A site lined largely with exposed helical side chains poses a chemical problem: a binder must cover the nonpolar ones while leaving their polar neighbours with water or another hydrogen-bonding partner. The target here is a YbaB/EbfC DNA-binding family protein from Micromonosporaceae, possibly a single domain of it. All structures and outcomes are computed, so every judgement of binding is a prediction from a modelled interface and none is a measurement.

Target sequence: MSDSPEDLLRSFELQAREQAERAQLLSARLERHSATVESGDGAVRVTVDSTGGLAALRFGAAAQRLGYERLAELVLQTSQQAQARLAASMGEVVSDLYGDDSDTARFISQTYTERFPTVEPDEGGERR

Starting binder: MISADEFVELLRDNGYEVEVLPTPSGDYLFRVWNPDLGEVYFVIDKDGNVIIIPKLIAFLLQR

Structure prediction before any mutation:
Amino acid sequence: MSDSPEDLLRSFELQAREQAERAQLLSARLERHSATVESGDGAVRVTVDSTGGLAALRFGAAAQRLGYERLAELVLQTSQQAQARLAASMGEVVSDLYGDDSDTARFISQTYTERFPTVEPDEGGERR
Amino acid sequence: MISADEFVELLRDNGYEVEVLPTPSGDYLFRVWNPDLGEVYFVIDKDGNVIIIPKLIAFLLQR
């Protein structure tokens, strides 16, 4: 009964109208959502915006002691960590708007997690 | 059960402009528009669910 083309179209239109308001609210919230990570030595501080794009880059005093090759590597590592933090925080944003049990929230959160995977910390410097 | 192509044709037959957008992940991403509804993005996931998403997420999917 609910599988007719007319029923499917009507269901799409109803859902699209309701979800368009939620999508606009999410877009507005994402305009302010970002993630900032600072390297362990304070040499590099990266902020990424809600698309994962580089929004800010700062160097601390410790950066002066690094060669260009090491500094570039640290920028990339810190950027990846900022992107992973962005993805990890997305769960709360989408849960607030769609609920924990929403297919939409799960899809969006999974999209971020797949796009910005968790980066394992550097193990070589840890003794304790 | 209706295929993604059949759904696109259903939408077009009912006055929607529909654009199929490529994604690196392989999800089918669609943009639909008409004067009454405006612009809406959706995906059809691997289970066949229609998931309506904001434009920002649609752009993220395309990169």

This 63-residue minibinder initially sets its first helix and several strand residues against target Phe12, while its second helix meets target Leu30, Phe107 and Tyr112. Each step applies substitutions to the incumbent, the best design so far.

## Step 1: Serine at position 51

Ile51Ser is predicted to be harmful. On the binder's fourth strand, isoleucine lies against target Asp103, Thr104 and Phe107, whereas serine reaches only Thr104. The small hydroxyl side chain probably leaves the aromatic ring poorly covered.

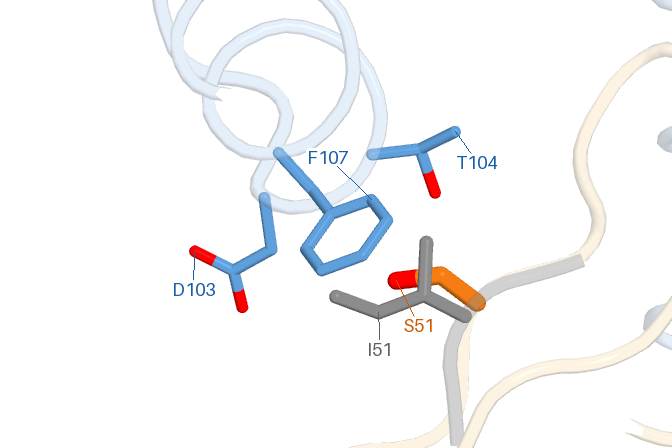
Ile51Ser beside target Asp103, Thr104 and Phe107, with the old side chain gray, the new one orange and target residues blue. Only one of the repeated predictions is pictured each time, with dashes for its possible hydrogen bonds; only those that persist from model to model count as bonds in the text.

## Step 2: Tryptophan in the second helix

With Leu60Trp, computed binding goes down. The leucine rests on target Tyr112 and forms a backbone hydrogen bond to Arg115. Tryptophan gives up both interactions and lies against target Thr51, Arg115 and Phe116, suggesting that the indole is too bulky to sit where leucine does.

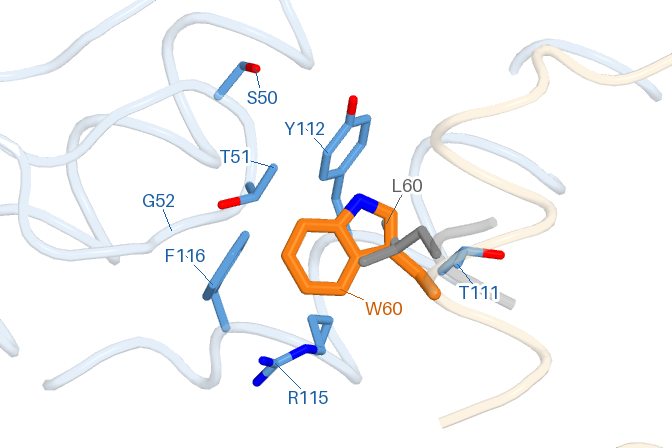
Leu60Trp with target Thr51, Tyr112, Arg115 and Phe116.

## Step 3: Positions 2, 10 and 42

Ile2Leu/Leu10Asn/Phe42Trp leaves computed binding about level. Binder Leu2 gains packing against target Pro5 and Leu8, while Asn10, in the first helix, only grazes the Pro5 that leucine covered. On the third strand, tryptophan retains the contact with target Phe12. Gains and losses may cancel, and the starting design remains the incumbent.

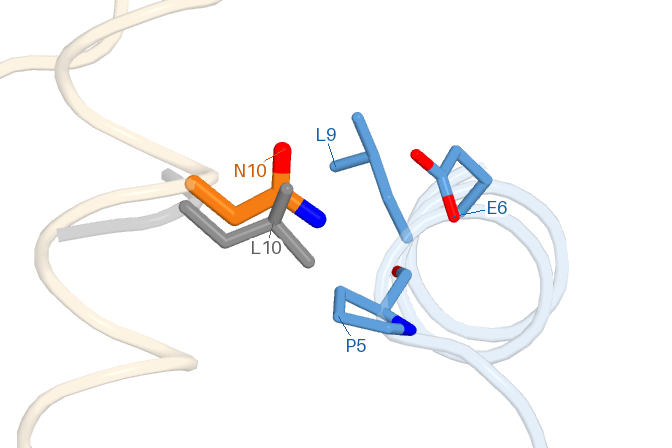
Leu10Asn near target Pro5, Glu6 and Leu9.

## Step 4: Glutamine at position 56

Leu56Gln is predicted to be helpful. In the binder's second helix, leucine offers only packing against target Leu30. Glutamine preserves that contact and adds hydrogen bonds to target Ser27, including its backbone, and to Glu31. Its methylenes can cover a nonpolar neighbour while its amide engages polar ones, which plausibly explains the gain. This design becomes the incumbent.

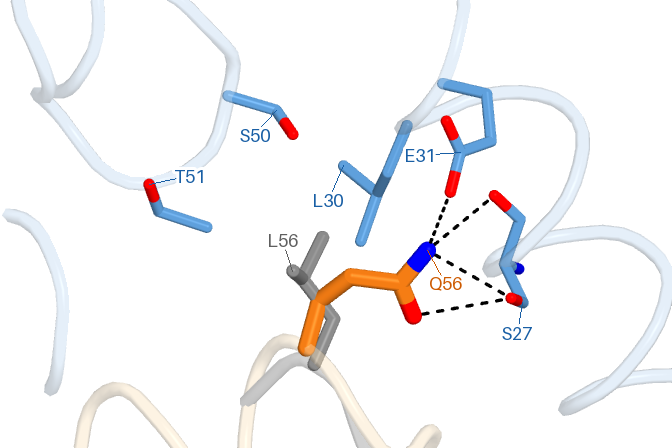
Leu56Gln among target Ser27, Leu30 and Glu31.

## Step 5: Three neighbours on the fourth strand

The modelled interface improves with Val50Ile/Ile51Leu/Ile52Val. Binder Ile50 stays on target Phe12 but leaves Gln15, and Leu51 keeps Phe107 while exchanging Thr104 for Asp103. Val52 gives up target Phe12, Gln15 and Ala16 but still lies against Gln19.

Both Ile50 and Val52 now form backbone hydrogen bonds to target Gln19, so the reshaped side chains may let the strand sit more favourably against its amide. No single substitution can take the credit, and all three are carried forward in the new incumbent.

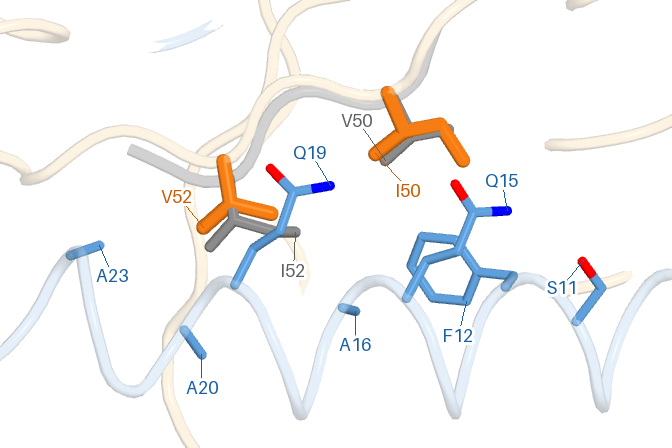
Ile52Val and Val50Ile with target Phe12, Gln15, Ala16 and Gln19.

## Step 6: Isoleucine on the third strand

Phe42Ile is predicted to be harmless but brings no gain, and is not retained. Isoleucine meets target Phe12 just as phenylalanine does. Together with the earlier tryptophan, this suggests that nonpolar coverage matters more here than a particular ring.

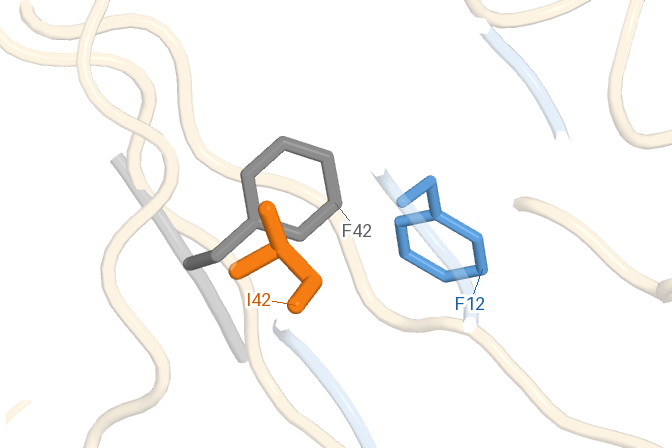
Phe42Ile against target Phe12.

## Step 7: A leucine isomer at position 37

Leu37Ile makes no appreciable difference to computed binding. This binder loop residue shifts from target Ala16 to Phe12, apparently trading one nonpolar contact for another of similar worth. The incumbent keeps leucine.

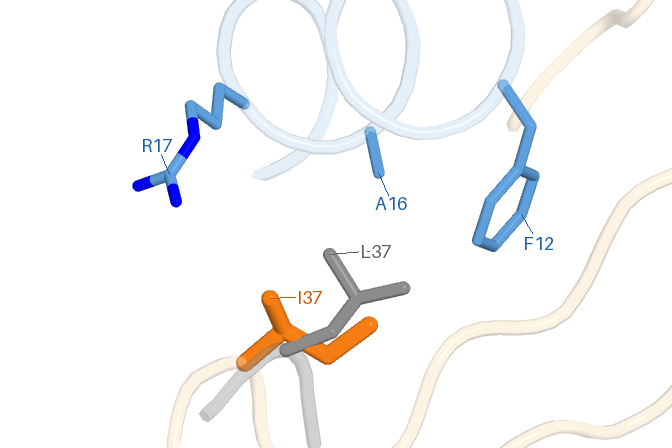
Leu37Ile near target Phe12, Ala16 and Arg17.

## Step 8: Glutamate at position 36

Asp36Glu is predicted to be neutral. The loop aspartate only brushes target Arg17, and glutamate makes no persistent contact. The longer acid yields no salt bridge, and it is not adopted.

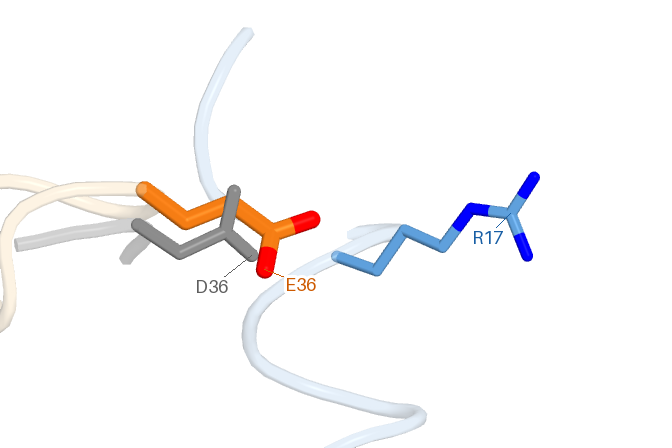
Asp36Glu near target Arg17.

## Step 9: Positions 3, 30 and 37

Computed binding holds steady with Ser3Thr/Phe30Tyr/Leu37Ile, so the incumbent stands. Binder positions 3 and 30 have no lasting target contact before or after, and Ile37 again moves from target Ala16 to Phe12. The backbone hydrogen bond from binder Val52 to target Gln19 disappears, though new contacts elsewhere may compensate.

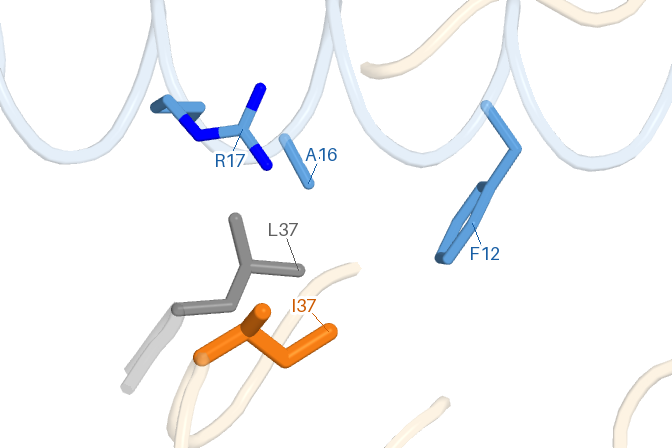
Leu37Ile, from the combined variant, with target Phe12, Ala16 and Arg17.

## Step 10: Lysine on the fourth strand

Asn49Lys leaves the modelled interface about as good as before. A hydrogen bond to target Asp103 becomes a salt bridge, but the cost of desolvating the charges may offset their attraction. Asparagine stays.

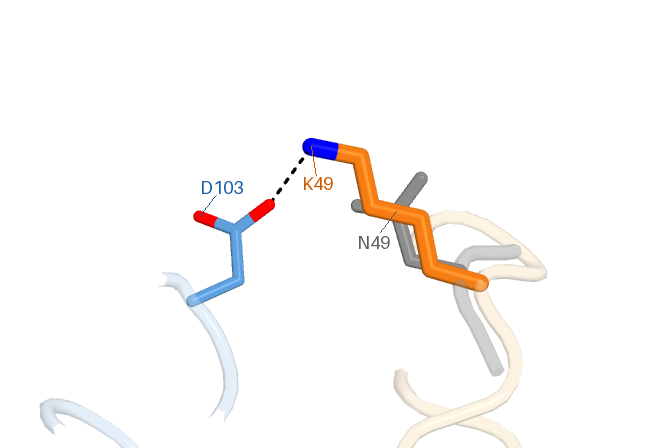
Asn49Lys facing target Asp103.

## Step 11: Leucine on the second strand

Val32Leu is neither a better nor a poorer predicted binder, and is set aside. Both side chains touch target Phe12. Meanwhile, binder Tyr16 loses Phe12 and binder Leu37 loses target Ala16, so the extra carbon may simply redistribute the packing.

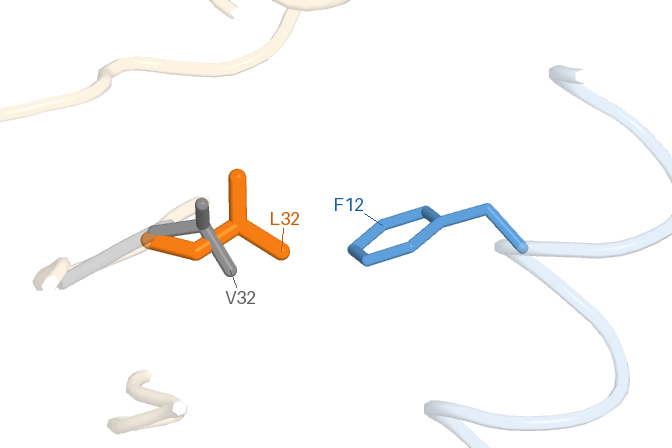
Val32Leu against target Phe12.

## Step 12: Methionine in the second helix

The modelled interface deteriorates with Ile57Met. Methionine keeps isoleucine's contacts with target Ile108 and Tyr112 and also reaches Phe107 and Thr111. However, binder Leu61 loses target Phe107, and binder Ile53 loses target Ile108. The longer, more flexible chain may be displacing neighbours that already fit well.

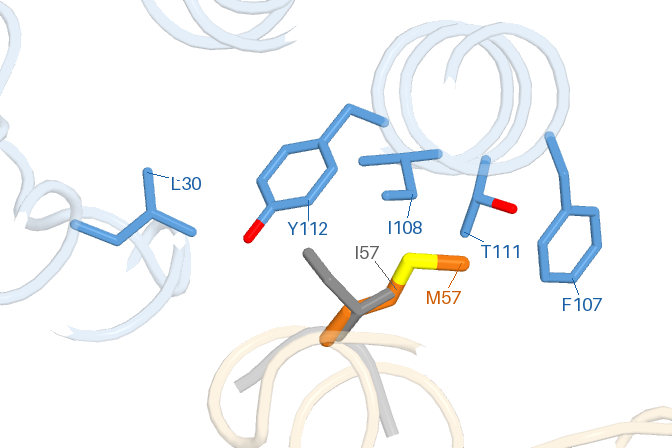
Ile57Met among target Phe107, Ile108, Thr111 and Tyr112.

## Step 13: Positions 2, 51 and 61

Ile2Phe/Leu51Met/Leu61His is a poorer predicted binder. Binder Phe2 still meets target Leu8, and Met51 adds Thr104 to leucine's contacts. In the second helix, His61 retains target Phe107 but loses Thr111, and binder Arg63 loses its hydrogen bond to the backbone of target Thr51. A polar imidazole may suit this patch less than leucine, although its effect is not isolated.

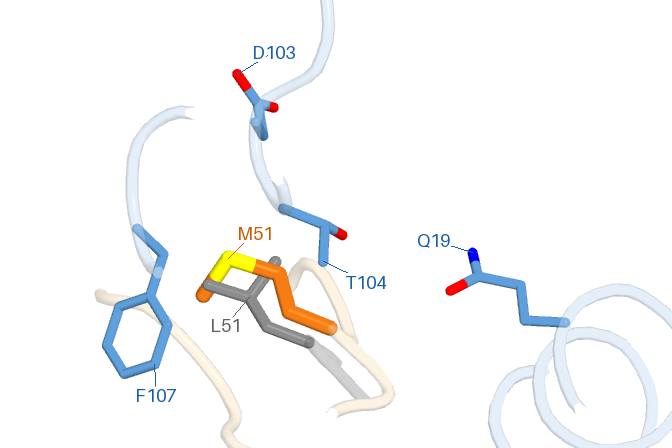
Leu51Met beside target Asp103, Thr104 and Phe107.

## Step 14: Positions 20, 36 and 49

Computed binding goes down with Val20Ala/Asp36Glu/Asn49Lys. Binder Lys49 again pairs with target Asp103, Glu36 only skims Arg17, and position 20 makes no steady contact as either residue. Away from the substitutions, packing on target Pro5, Leu8 and Phe12 thins. Since the other two changes are neutral alone, suspicion falls on Val20Ala, which could loosen the binder's first strand, but a combined effect cannot be excluded.

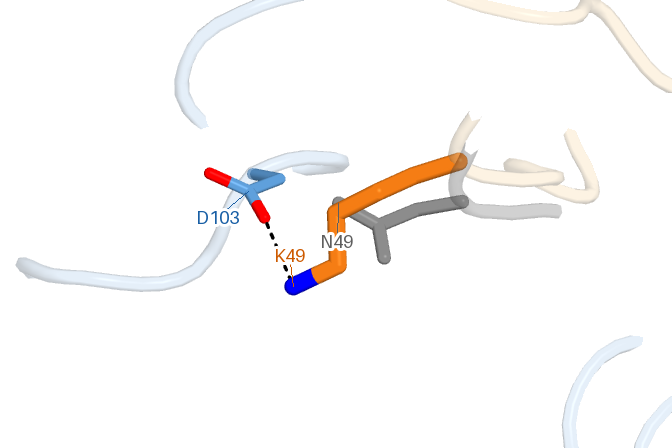
Asn49Lys, from the combined variant, beside target Asp103.

## Step 15: Positions 24, 49 and 63

Pro24Lys/Asn49Lys/Arg63Gln is predicted to be harmless, without displacing the incumbent. Binder position 24 stays clear of the target, and Lys49 repeats its salt bridge to target Asp103. Gln63 forfeits the terminal arginine's hydrogen bonds involving target Thr51 and Arg115, but also removes a positive charge beside Arg115. These effects may roughly balance.

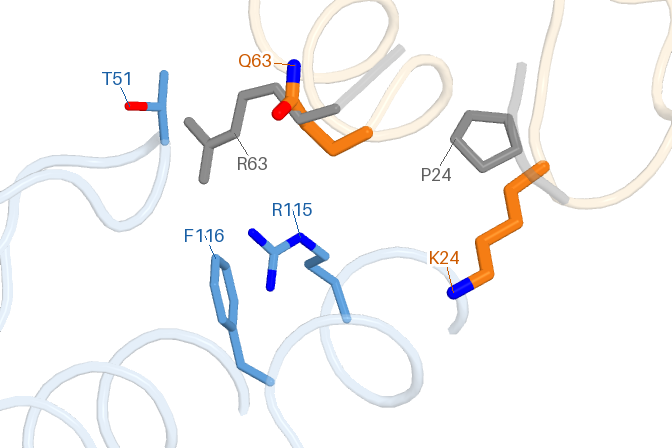
Arg63Gln and Pro24Lys, with target Thr51, Arg115 and Phe116.

## Step 16: Phenylalanine at position 51

Leu51Phe is predicted to be harmful. The ring keeps target Asp103 and Phe107 and adds Thr104, yet neighbouring binder Ile50 comes off target Phe12. The bulk may shift the strand. Taken with the serine result, this points to a preference for a medium-sized aliphatic residue.

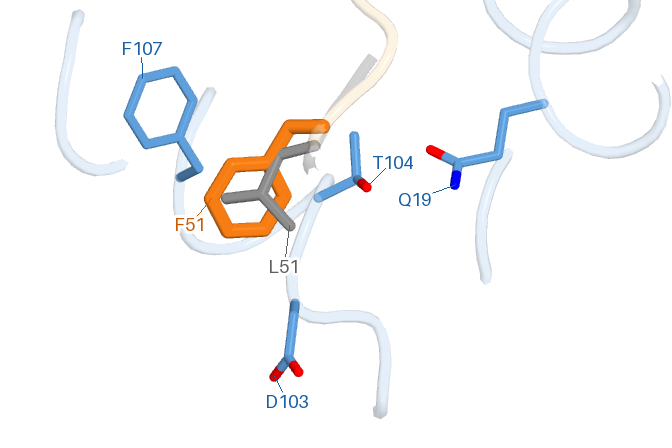
Leu51Phe with target Asp103, Thr104 and Phe107.

## Step 17: Positions 14, 43 and 50

Asn14Met/Val43His/Ile50Leu gives a poorer predicted binder. The new side chains keep their predecessors' packing partners, target Leu9, Phe107 and Phe12 respectively. However, binder positions 50 and 52 both lose their backbone hydrogen bonds to target Gln19. A reseated strand or the polar histidine beside Phe107 could be responsible, and the causes cannot be separated.

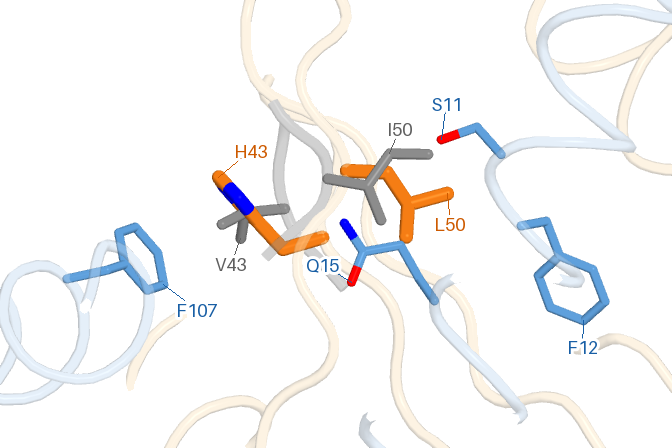
Ile50Leu and Val43His with target Phe12, Gln15 and Phe107.

## Step 18: Isoleucine at position 36

With Asp36Ile, computed binding is essentially unchanged, as is the incumbent. The faint contact with target Arg17 vanishes and nothing replaces it. Tolerance of both glutamate and isoleucine suggests that this binder loop side chain contributes little.

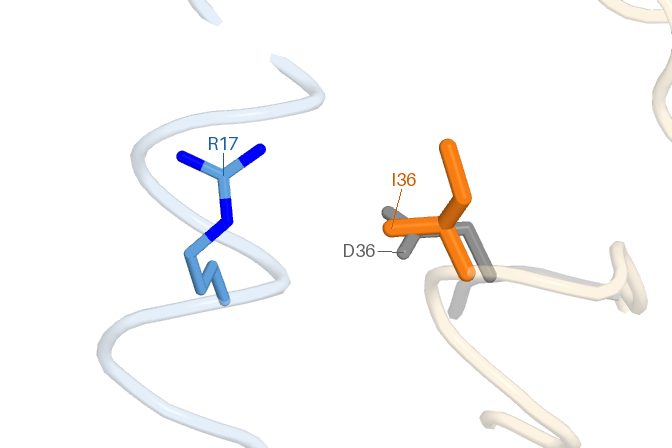
Asp36Ile near target Arg17.

## Step 19: Positions 11, 36 and 56

With Leu11Val/Asp36Pro/Gln56Leu, the modelled interface deteriorates. Binder Val11 no longer reaches target Phe12 from the first helix, and Pro36 has no stable contact. Leu56 still lies against target Leu30 and Thr51 but cannot make glutamine's hydrogen bonds to Ser27. The decline agrees with step 4, although the lost Phe12 packing or proline's backbone constraint may also contribute.

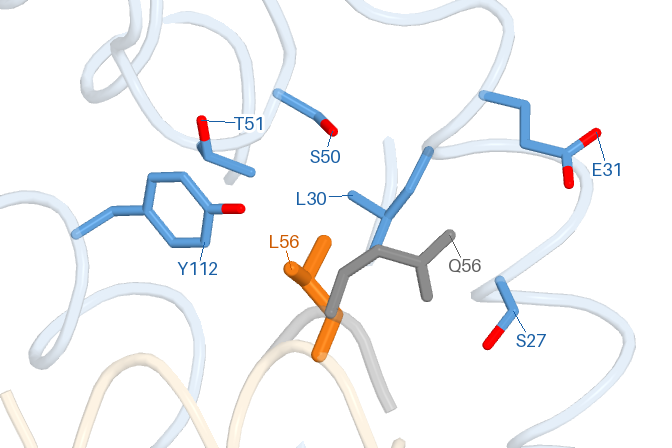
Gln56Leu with target Ser27, Leu30, Glu31 and Thr51.

## What the predictions favour

The best design is the incumbent from step 5, carrying Val50Ile/Ile51Leu/Ile52Val/Leu56Gln. It is a far better predicted binder than the starting design, and its interface is modelled with confidence.

Final binder: MISADEFVELLRDNGYEVEVLPTPSGDYLFRVWNPDLGEVYFVIDKDGNILVIPKQIAFLLQR

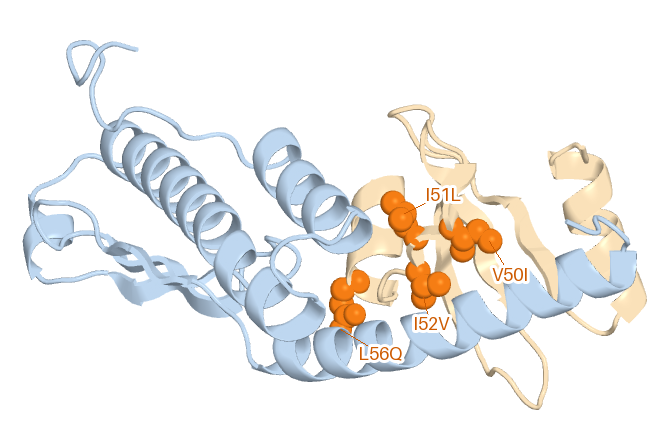
The whole final complex, with the target pale blue, the binder pale orange and side chains that differ from the start shown as orange spheres.

The predictions favour nonpolar coverage of two regions. Target Phe12 is surrounded by binder positions 7, 11, 16, 32, 42 and 50, of which 32 and 42 accept other hydrophobic shapes. Target Phe107, Ile108 and Tyr112 are covered by aliphatic residues at binder positions 43, 51, 53, 57, 60 and 61. Fit appears stricter here, with isoleucine or leucine preferred at 51, isoleucine at 57 and leucine at 60.

Among polar contacts, the clearest predicted benefit comes from glutamine at binder position 56, which bonds to target Ser27 while covering Leu30. The Ile50, Leu51 and Val52 segment is favoured as a unit, presenting its backbone to target Gln19. Binder position 49 can meet target Asp103 with either asparagine or lysine, and position 36 shows little preference among the residues tried alone.

The models argue against serine or phenylalanine at binder position 51, methionine at 57 and tryptophan at 60. More tentatively, they discourage histidine beside target Phe107 and smaller residues at binder positions 11 and 20. A side chain that touches more of this target is not necessarily a predicted gain, particularly if its neighbours lose their own contacts.